# Side-chain substitutions in a minibinder against a Bacteroidaceae four-helix bundle protein

The target, a four-helix bundle protein from Bacteroidaceae: MGKAEDRPVYQCMYRLLMLILDARDKFPKNYRYEFGTELMMSALRCCELIRYANSSLPRRVEYLNEFLVKFDTLKLLLRVCRDRKLINIQTTADIIEMVTSVEKQILGWRNFTASQEKTASVKPEP

The starting design, a 64-residue minibinder: MTEELRERLKRLRRKLVRRYRRRVKAGAPKGSIRQSRLKAALVKYAIKEEDPALAREAIEALED

Structure prediction before any mutation:
């Protein structure tokens, strides 16, 4: 089983985490620590779930579904960043590109994995 | 998000996609093509998520 770090979706999610950390460094002090920590931990949890999904084929769909739930939380926190003007329009555009790419790749990975589970339960295979 | 705002975003997105395609066809610099793509993607996302604050910000920044 290959390393999670070699998967394009992990690399994309890690880059999103880096963008978020760069943005957090520029938040006003009252947003940087409590809110900024929640934002950072939300993104880190998403990276972690990709690693778990990579490591366990039997539980992969479960982890990918959990990822999508946690990713919705991350998207909510990023919306707060926009609404409170914590990030500018250019940073917003960069983040949205990454968010869209990650979500598309996770959905594709889940669909592929689900098809493998259905095929594996039908014996024998060609 | 109001229907009026949604339709305004759809018109804006069409303009941005045409601009992007034109730049690709013309062989514009890679950075210019990337910025055109990001602008269209931002508006598409505002529509998909039904985010009126993002929609208004996108209109202010991009409509002209």
């Amino acid at each position: 089983m290959g390393k999670a770090e070699d998967r394009p979706v992990y690399q994309c999610m890690y880059r999103l985490l880096m963008l978020i950390l760069d943005a957090r460094d520029k938040f006003p002090k009252n947003y940087r620590y409590e809110f900024g920590t929640e934002l950072m931990m939300s993104a880190l949890r998403c990276c972690e779930l990709i690693r778990y999904a990579n490591s366990s084929l039997p539980r992969r769909v479960e982890y990918l579904n959990e990822f999508l739930v946690k990713f919705d939380t991350l998207k909510l926190l990023l919306r707060v960043c926009r609404d409170r003007k914590l990030i500018n329009i250019q940073t917003t555009a960069d983040i949205i590109e990454m968010v869209t790419s990650v979500e598309k790749q996770i959905l594709g990975w889940r669909n592929f994995t689900a098809s493998q589970e259905k095929t594996a339960s039908v014996k024998p295979e060609p | 998000m109001t229907e009026e705002l949604r339709e305004r975003l759809k018109r804006l997105r069409r303009k941005l996609v045409r601009r992007y395609r034109r730049r690709v066809k013309a062989g514009a610099p890679k950075g210019s093509i990337r910025q055109s793509r990001l602008k269209a993607a931002l508006v598409k996302y505002a529509i998909k998520e039904e985010d009126p604050a993002l929609a208004r910000e996108a209109i202010e920044a991009l409509e002209d």

These structures and binding effects are model predictions, so experiments might show something different.

The site was a mostly helical surface, with the target's hydrophobic Ile89, Ala93, Ile96 and Val99 flanked by charged residues. The binder's second helix laid Leu38, Leu42 and Tyr45 against this patch, while its Arg34 and Arg37 paired with an acidic edge formed by the target's Asp94 and Glu97. The binder's Glu49, Asp51 and Glu57 made salt bridges to a basic edge, comprising the target's Lys75, Arg79, Arg82 and Lys85.

Each candidate was made from, and compared with, the best design so far, called the reference.

## Phenylalanine in place of Tyr45

Phenylalanine in place of Tyr45 made the binder less sticky toward the target in the prediction. The tyrosine had rested against the target's Ile96 and Val99, but without its hydroxyl the ring kept only Ile96. Salt bridges from the binder's Arg34 to target Glu97 and from its Glu49 to target Lys75 also disappeared. New packing between the binder's Ala61 and target Ile89 apparently did not compensate, and Tyr45 stayed.

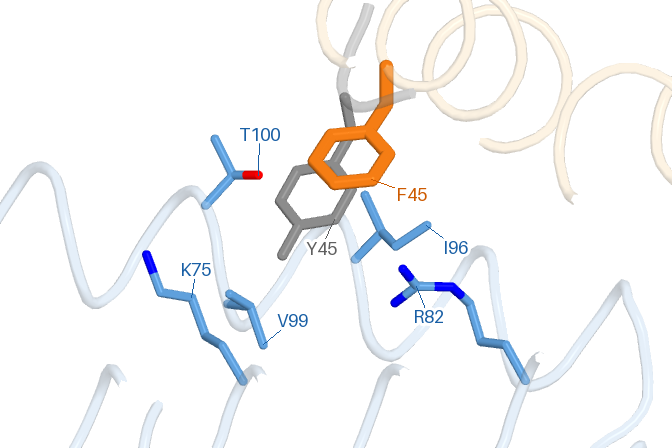
Phenylalanine in place of Tyr45, with the old side chain gray, the new one orange, and target residues including Lys75, Ile96 and Val99 blue. Only one of the repeated predictions is pictured each time, with dashes for its possible hydrogen bonds; only those that persist from model to model count as bonds in the text.

## Serine in place of Ala53

The outcome of serine in place of Ala53, in the third helix, was an improvement in predicted engagement. Alanine had only grazed the target's Asp83, whereas serine formed a hydrogen bond with it. A small hydroxyl suits a neighboring carboxylate, and this probably outweighed the loss of the salt bridge between the binder's Glu57 and target Lys85. This candidate became the reference.

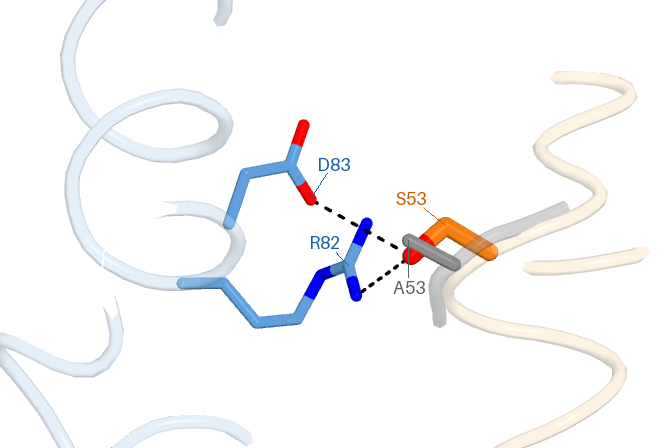
Serine in place of Ala53, beside the target's Arg82 and Asp83.

## Valine in place of Tyr45

With valine in place of Tyr45, computed binding went down sharply. The model could not place the binder reliably, leaving no new contacts to examine. Valine was probably too short to cover the target's Ile96 and Val99 as the aromatic ring had, and the substitution was dropped.

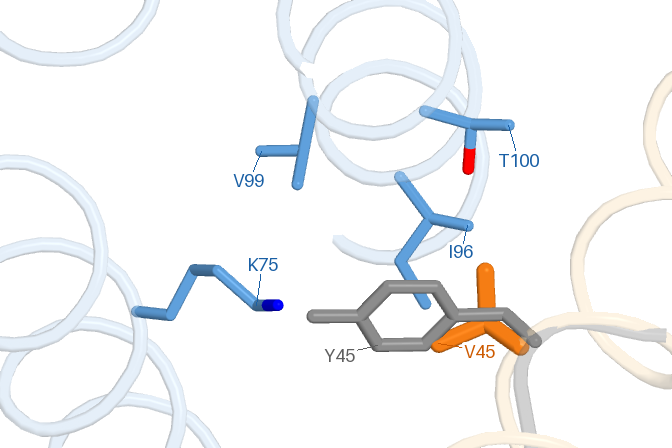
Valine in place of Tyr45, overlaid on the reference pose with the target's Lys75, Ile96, Val99 and Thr100.

## Tyrosine in place of Leu42

Tyrosine in place of Leu42 brought a large loss in predicted complex formation. Leucine had packed from the second helix against the target's Ile89, but with tyrosine no dependable arrangement emerged. A bulky ring with a polar tip may have fitted this hydrophobic spot poorly. Leu42 was retained.

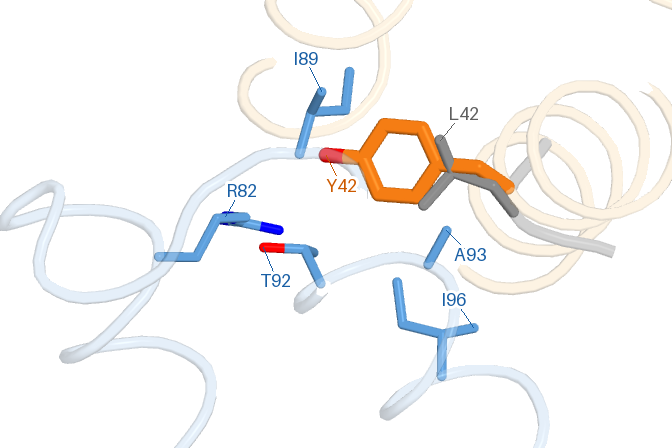
Tyrosine in place of Leu42, among target residues including Ile89, Thr92, Ala93 and Ile96.

## Glycine in place of Arg34

Glycine in place of Arg34 left the modelled binder far less sticky toward the target. Arginine had formed a salt bridge with the target's Asp94, and without it the binder's position became uncertain. Glycine removed the charge and may also have loosened the second helix, so either effect could have contributed. The reference was unchanged.

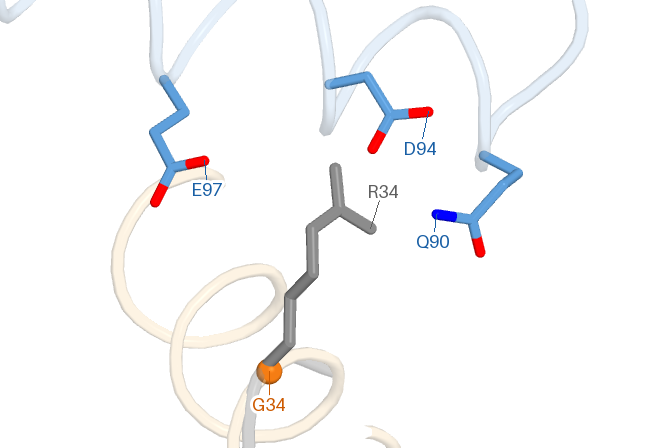
Glycine in place of Arg34, superimposed on the reference pose near the target's Gln90, Asp94 and Glu97.

## Glycine in place of Ala41

For glycine in place of Ala41, also in the second helix, the result was better predicted engagement. Both residues made only glancing contact with the target's Ile96, but the binder's Leu38 gained packing against target Asp94. Removing a methyl group may have let the helix settle differently, although the contacts at position 41 did not explain the gain. Gly41 joined Ser53 in the reference.

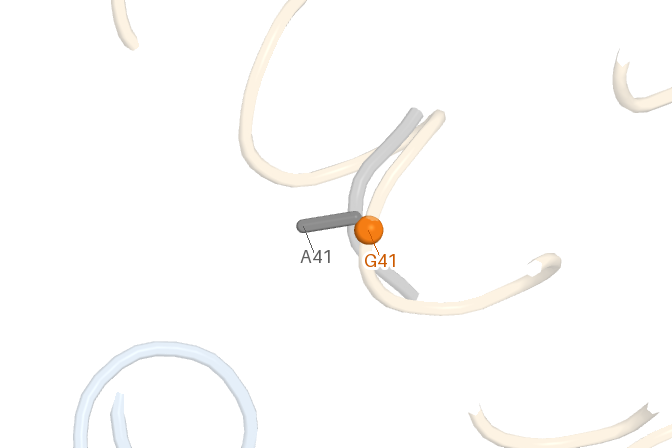
Glycine in place of Ala41, with no target residue near enough to draw.

## Methionine in place of Leu54

When methionine stood in place of Leu54, in the third helix, expected binding fell steeply. Leucine had brushed the target's Arg82, Thr92 and Ile96, and methionine packed more fully against Arg82 and Ile96. A close approach of like charges, between the binder's Glu49 and target Glu103, also vanished. These seemingly helpful changes did not account for the loss, and leucine stayed.

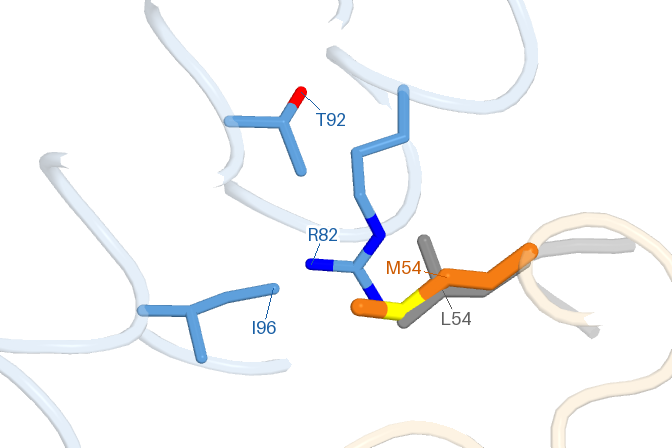
Methionine in place of Leu54, with the target's Arg82, Thr92 and Ile96.

## Isoleucine in place of Leu42

The consequence of isoleucine in place of Leu42 was a large loss in modelled complex formation. Where leucine had sat against the target's Ile89, its isomer yielded no trustworthy docking. Isoleucine is similarly hydrophobic but branches closer to the backbone, which suggested that shape mattered here. The candidate was set aside.

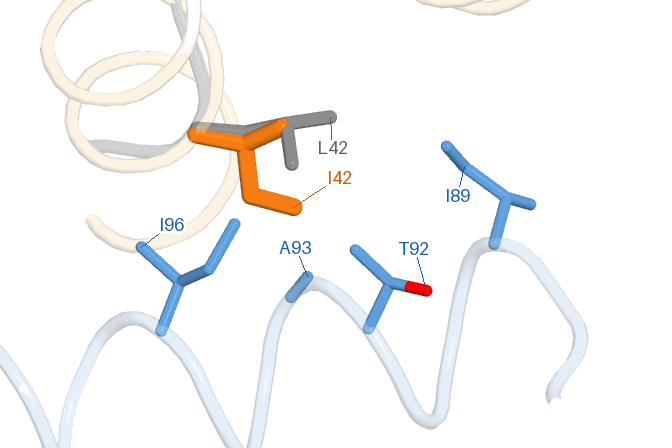
Isoleucine in place of Leu42, overlaid on the reference pose with the target's Ile89, Thr92, Ala93 and Ile96.

## Serine in place of Thr2

Serine in place of Thr2 left the binder about as sticky as before in the prediction. Neither residue made lasting contact with the target from this loop at the start of the chain, which fitted the neutral result. The reference kept threonine.

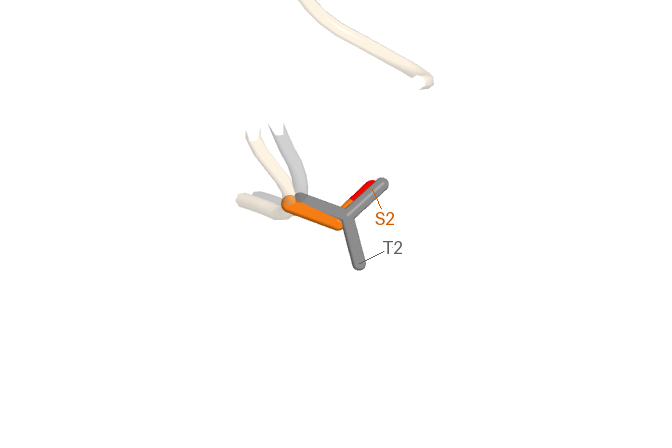
Serine in place of Thr2, with no target residue close enough to appear.

## Tryptophan in place of Arg37

The outcome of tryptophan in place of Arg37 was a large loss of predicted engagement. Arginine had reached from the second helix to form a salt bridge with the target's Glu97, which the uncharged ring merely skimmed. The binder's Arg34 picked up a bridge to Glu97, but that appeared to be a poor replacement. Arg37 remained.

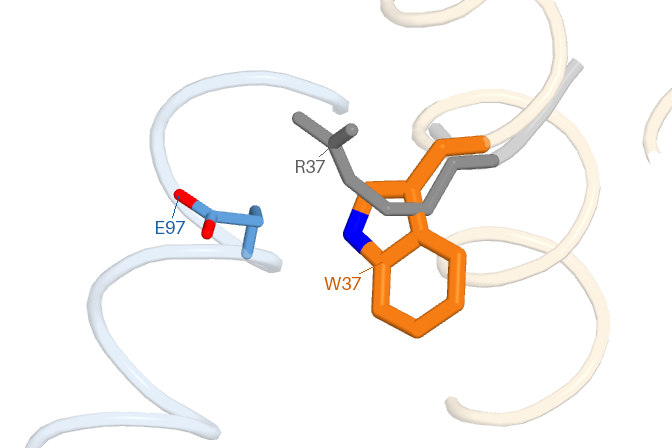
Tryptophan in place of Arg37, next to the target's Glu97.

## Phenylalanine in place of Glu57

With phenylalanine in place of Glu57, in the third helix, computed binding dropped a long way. Glutamate had leaned on the target's Ile89, a contact that might seem to invite a hydrophobic ring. Yet the model found no convincing complex, perhaps because the ring was too bulky or because a negative charge still helped near target Lys85. Glutamate was kept.

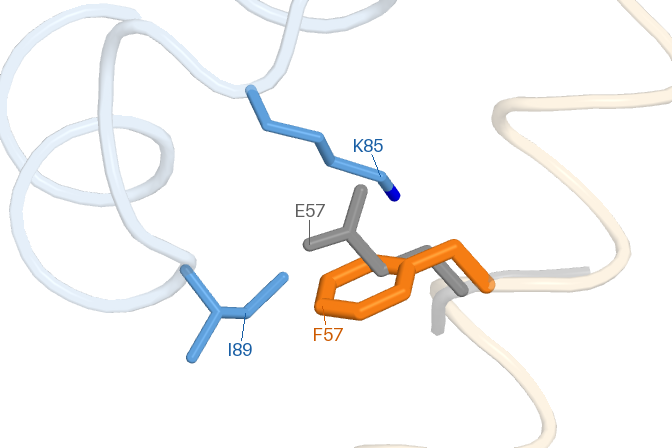
Phenylalanine in place of Glu57, superimposed on the reference pose beside the target's Lys85 and Ile89.

## Histidine in place of Glu57

Histidine in place of Glu57 meant a heavy loss in predicted complex formation. The binder's placement was again unresolved, so the fate of the packing against target Ile89 was unknown. A smaller, more polar ring apparently could not stand in for the flexible acidic side chain either, and the reference held.

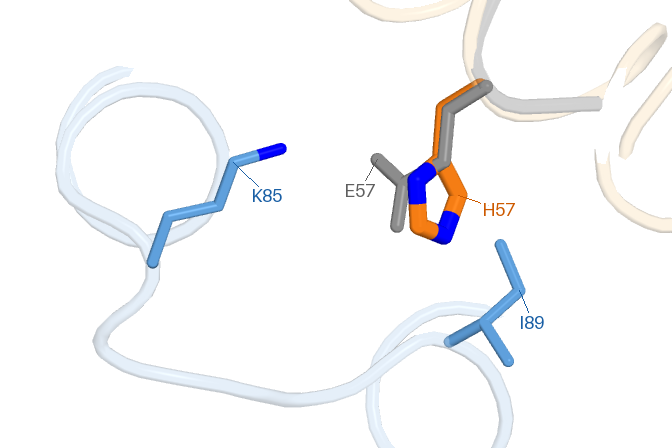
Histidine in place of Glu57, overlaid on the reference pose with the target's Lys85 and Ile89.

## Lysine in place of Arg37 and glutamine in place of Glu57

Lysine in place of Arg37, together with glutamine in place of Glu57, made the modelled binder less sticky. Lysine kept the positive charge but lost the bridge to target Glu97, which the binder's Arg34 took up. Glutamine traded packing against target Ile89 for light contact with it and with target Arg82 and Lys85. Elsewhere, the binder's Ala61 gained packing against Ile89, while its Leu38 lost packing against target Asp94. Either substitution could have caused the decline, and neither was carried forward.

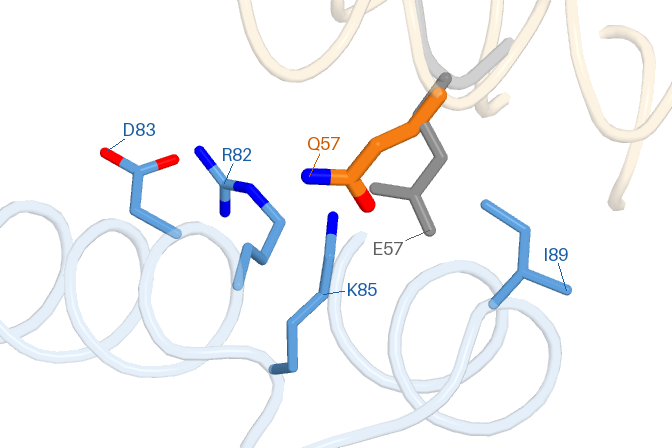
Glutamine in place of Glu57, with the target's Arg82, Asp83, Lys85 and Ile89.

## Asparagine in place of Arg37

For asparagine in place of Arg37, the result was much poorer predicted engagement. No reliable binding geometry emerged, plausibly because a short, neutral amide could not reproduce the salt bridge to the target's Glu97. Alongside the tryptophan and lysine candidates, this suggested a need for arginine's reach as well as its charge. Arginine stayed.

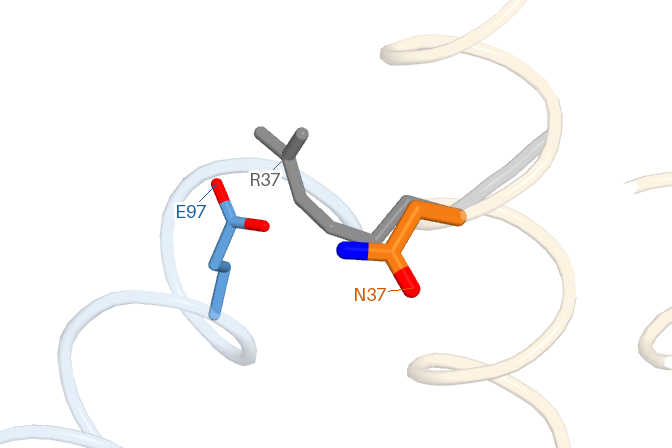
Asparagine in place of Arg37, laid over the reference pose near the target's Glu97.

## Arginine in place of Leu42

When arginine was put in place of Leu42, expected binding went down sharply. Leucine's contact with the target's Ile89 gave way to a complex too uncertain to interpret. Burying a long, charged side chain against a hydrophobic surface would probably be costly, and the reference kept leucine.

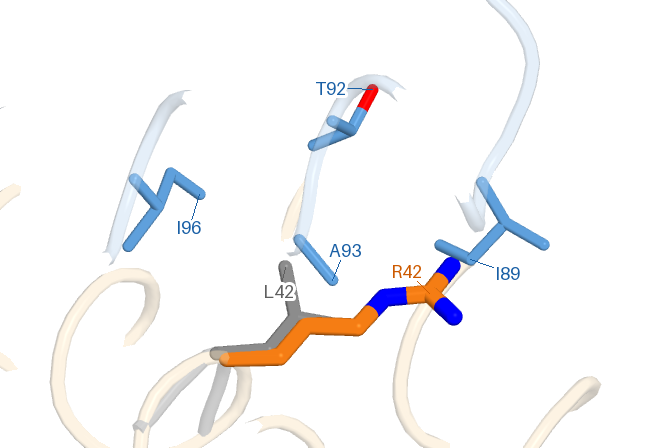
Arginine in place of Leu42, overlaid on the reference pose with the target's Ile89, Thr92, Ala93 and Ile96.

## Tyrosine in place of Leu62 and asparagine in place of Asp64

Tyrosine in place of Leu62 and asparagine in place of Asp64 together brought a gain in predicted complex formation. Leu62, in the third helix, had made no persistent target contact, whereas tyrosine packed against the target's Ile89. The binder's Leu42 also extended its packing to target Thr92 and Ile96. Position 64, at the end of the chain, had no stable contact before or after. Fuller coverage of the hydrophobic patch was a plausible explanation, but removing a negative charge could also have mattered, and neither substitution was tested alone. Both were kept.

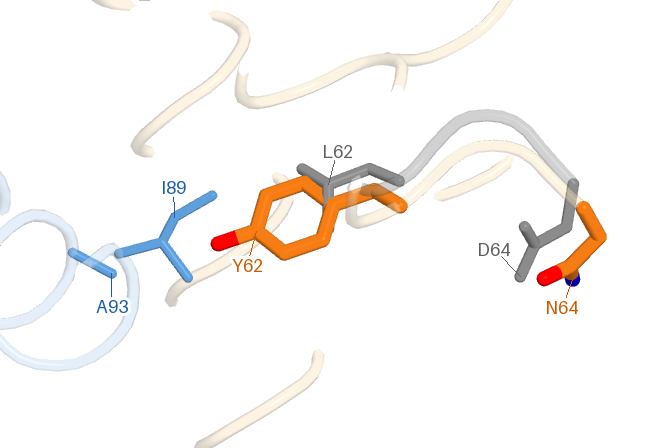
The candidate with tyrosine in place of Leu62 and asparagine in place of Asp64, shown near the target's Ile89 and Ala93.

## The final design

The best design overall carried Gly41, Ser53, Tyr62 and Asn64. It was predicted to bind far better than the starting design, through a confidently modelled interface.

Its sequence: MTEELRERLKRLRRKLVRRYRRRVKAGAPKGSIRQSRLKAGLVKYAIKEEDPSLAREAIEAYEN

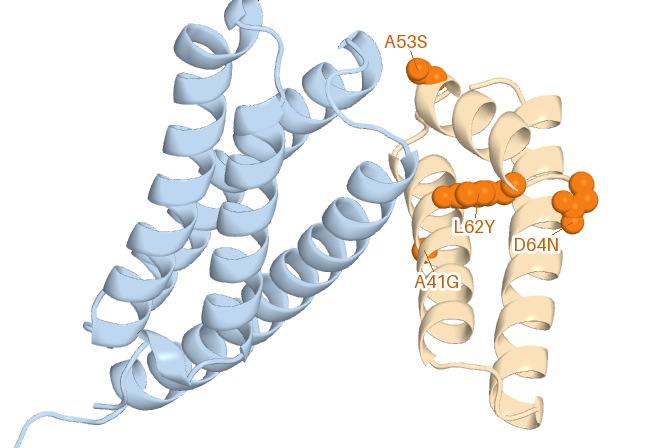
The whole final complex, with the target pale blue, the binder pale orange and the side chains that differ from the start as orange spheres.

## What this target wants from a binder

The predictions favored closely fitted packing on the hydrophobic patch. The binder's Leu42 lay against target Ile89, Thr92, Ala93 and Ile96, and its Tyr45 covered target Lys75, Ile96 and Val99. Binder Leu38 added packing around target Ala93, while Glu57 and Tyr62 both met target Ile89, though Tyr62 was only assessed together with Asn64. Glycine was preferred to alanine at binder position 41.

Around that patch, the predictions favored complementary polar groups: arginines at binder positions 34 and 37 for target Asp94 and Glu97, and a small hydrogen-bond donor at 53 for target Asp83. The final model also paired binder Glu49 with target Lys75, binder Asp51 with target Arg79 and Arg82, and binder Gln35 with target Gln90, although these positions were never varied.

The binder substitutions to avoid, according to the predictions, were an aromatic, charged or beta-branched residue at 42, a trimmed side chain at 45, rings at 57, methionine at 54 and the loss of either interface arginine. Even chemically similar replacements could be costly in the models, so shape appeared to matter alongside charge and hydrophobicity.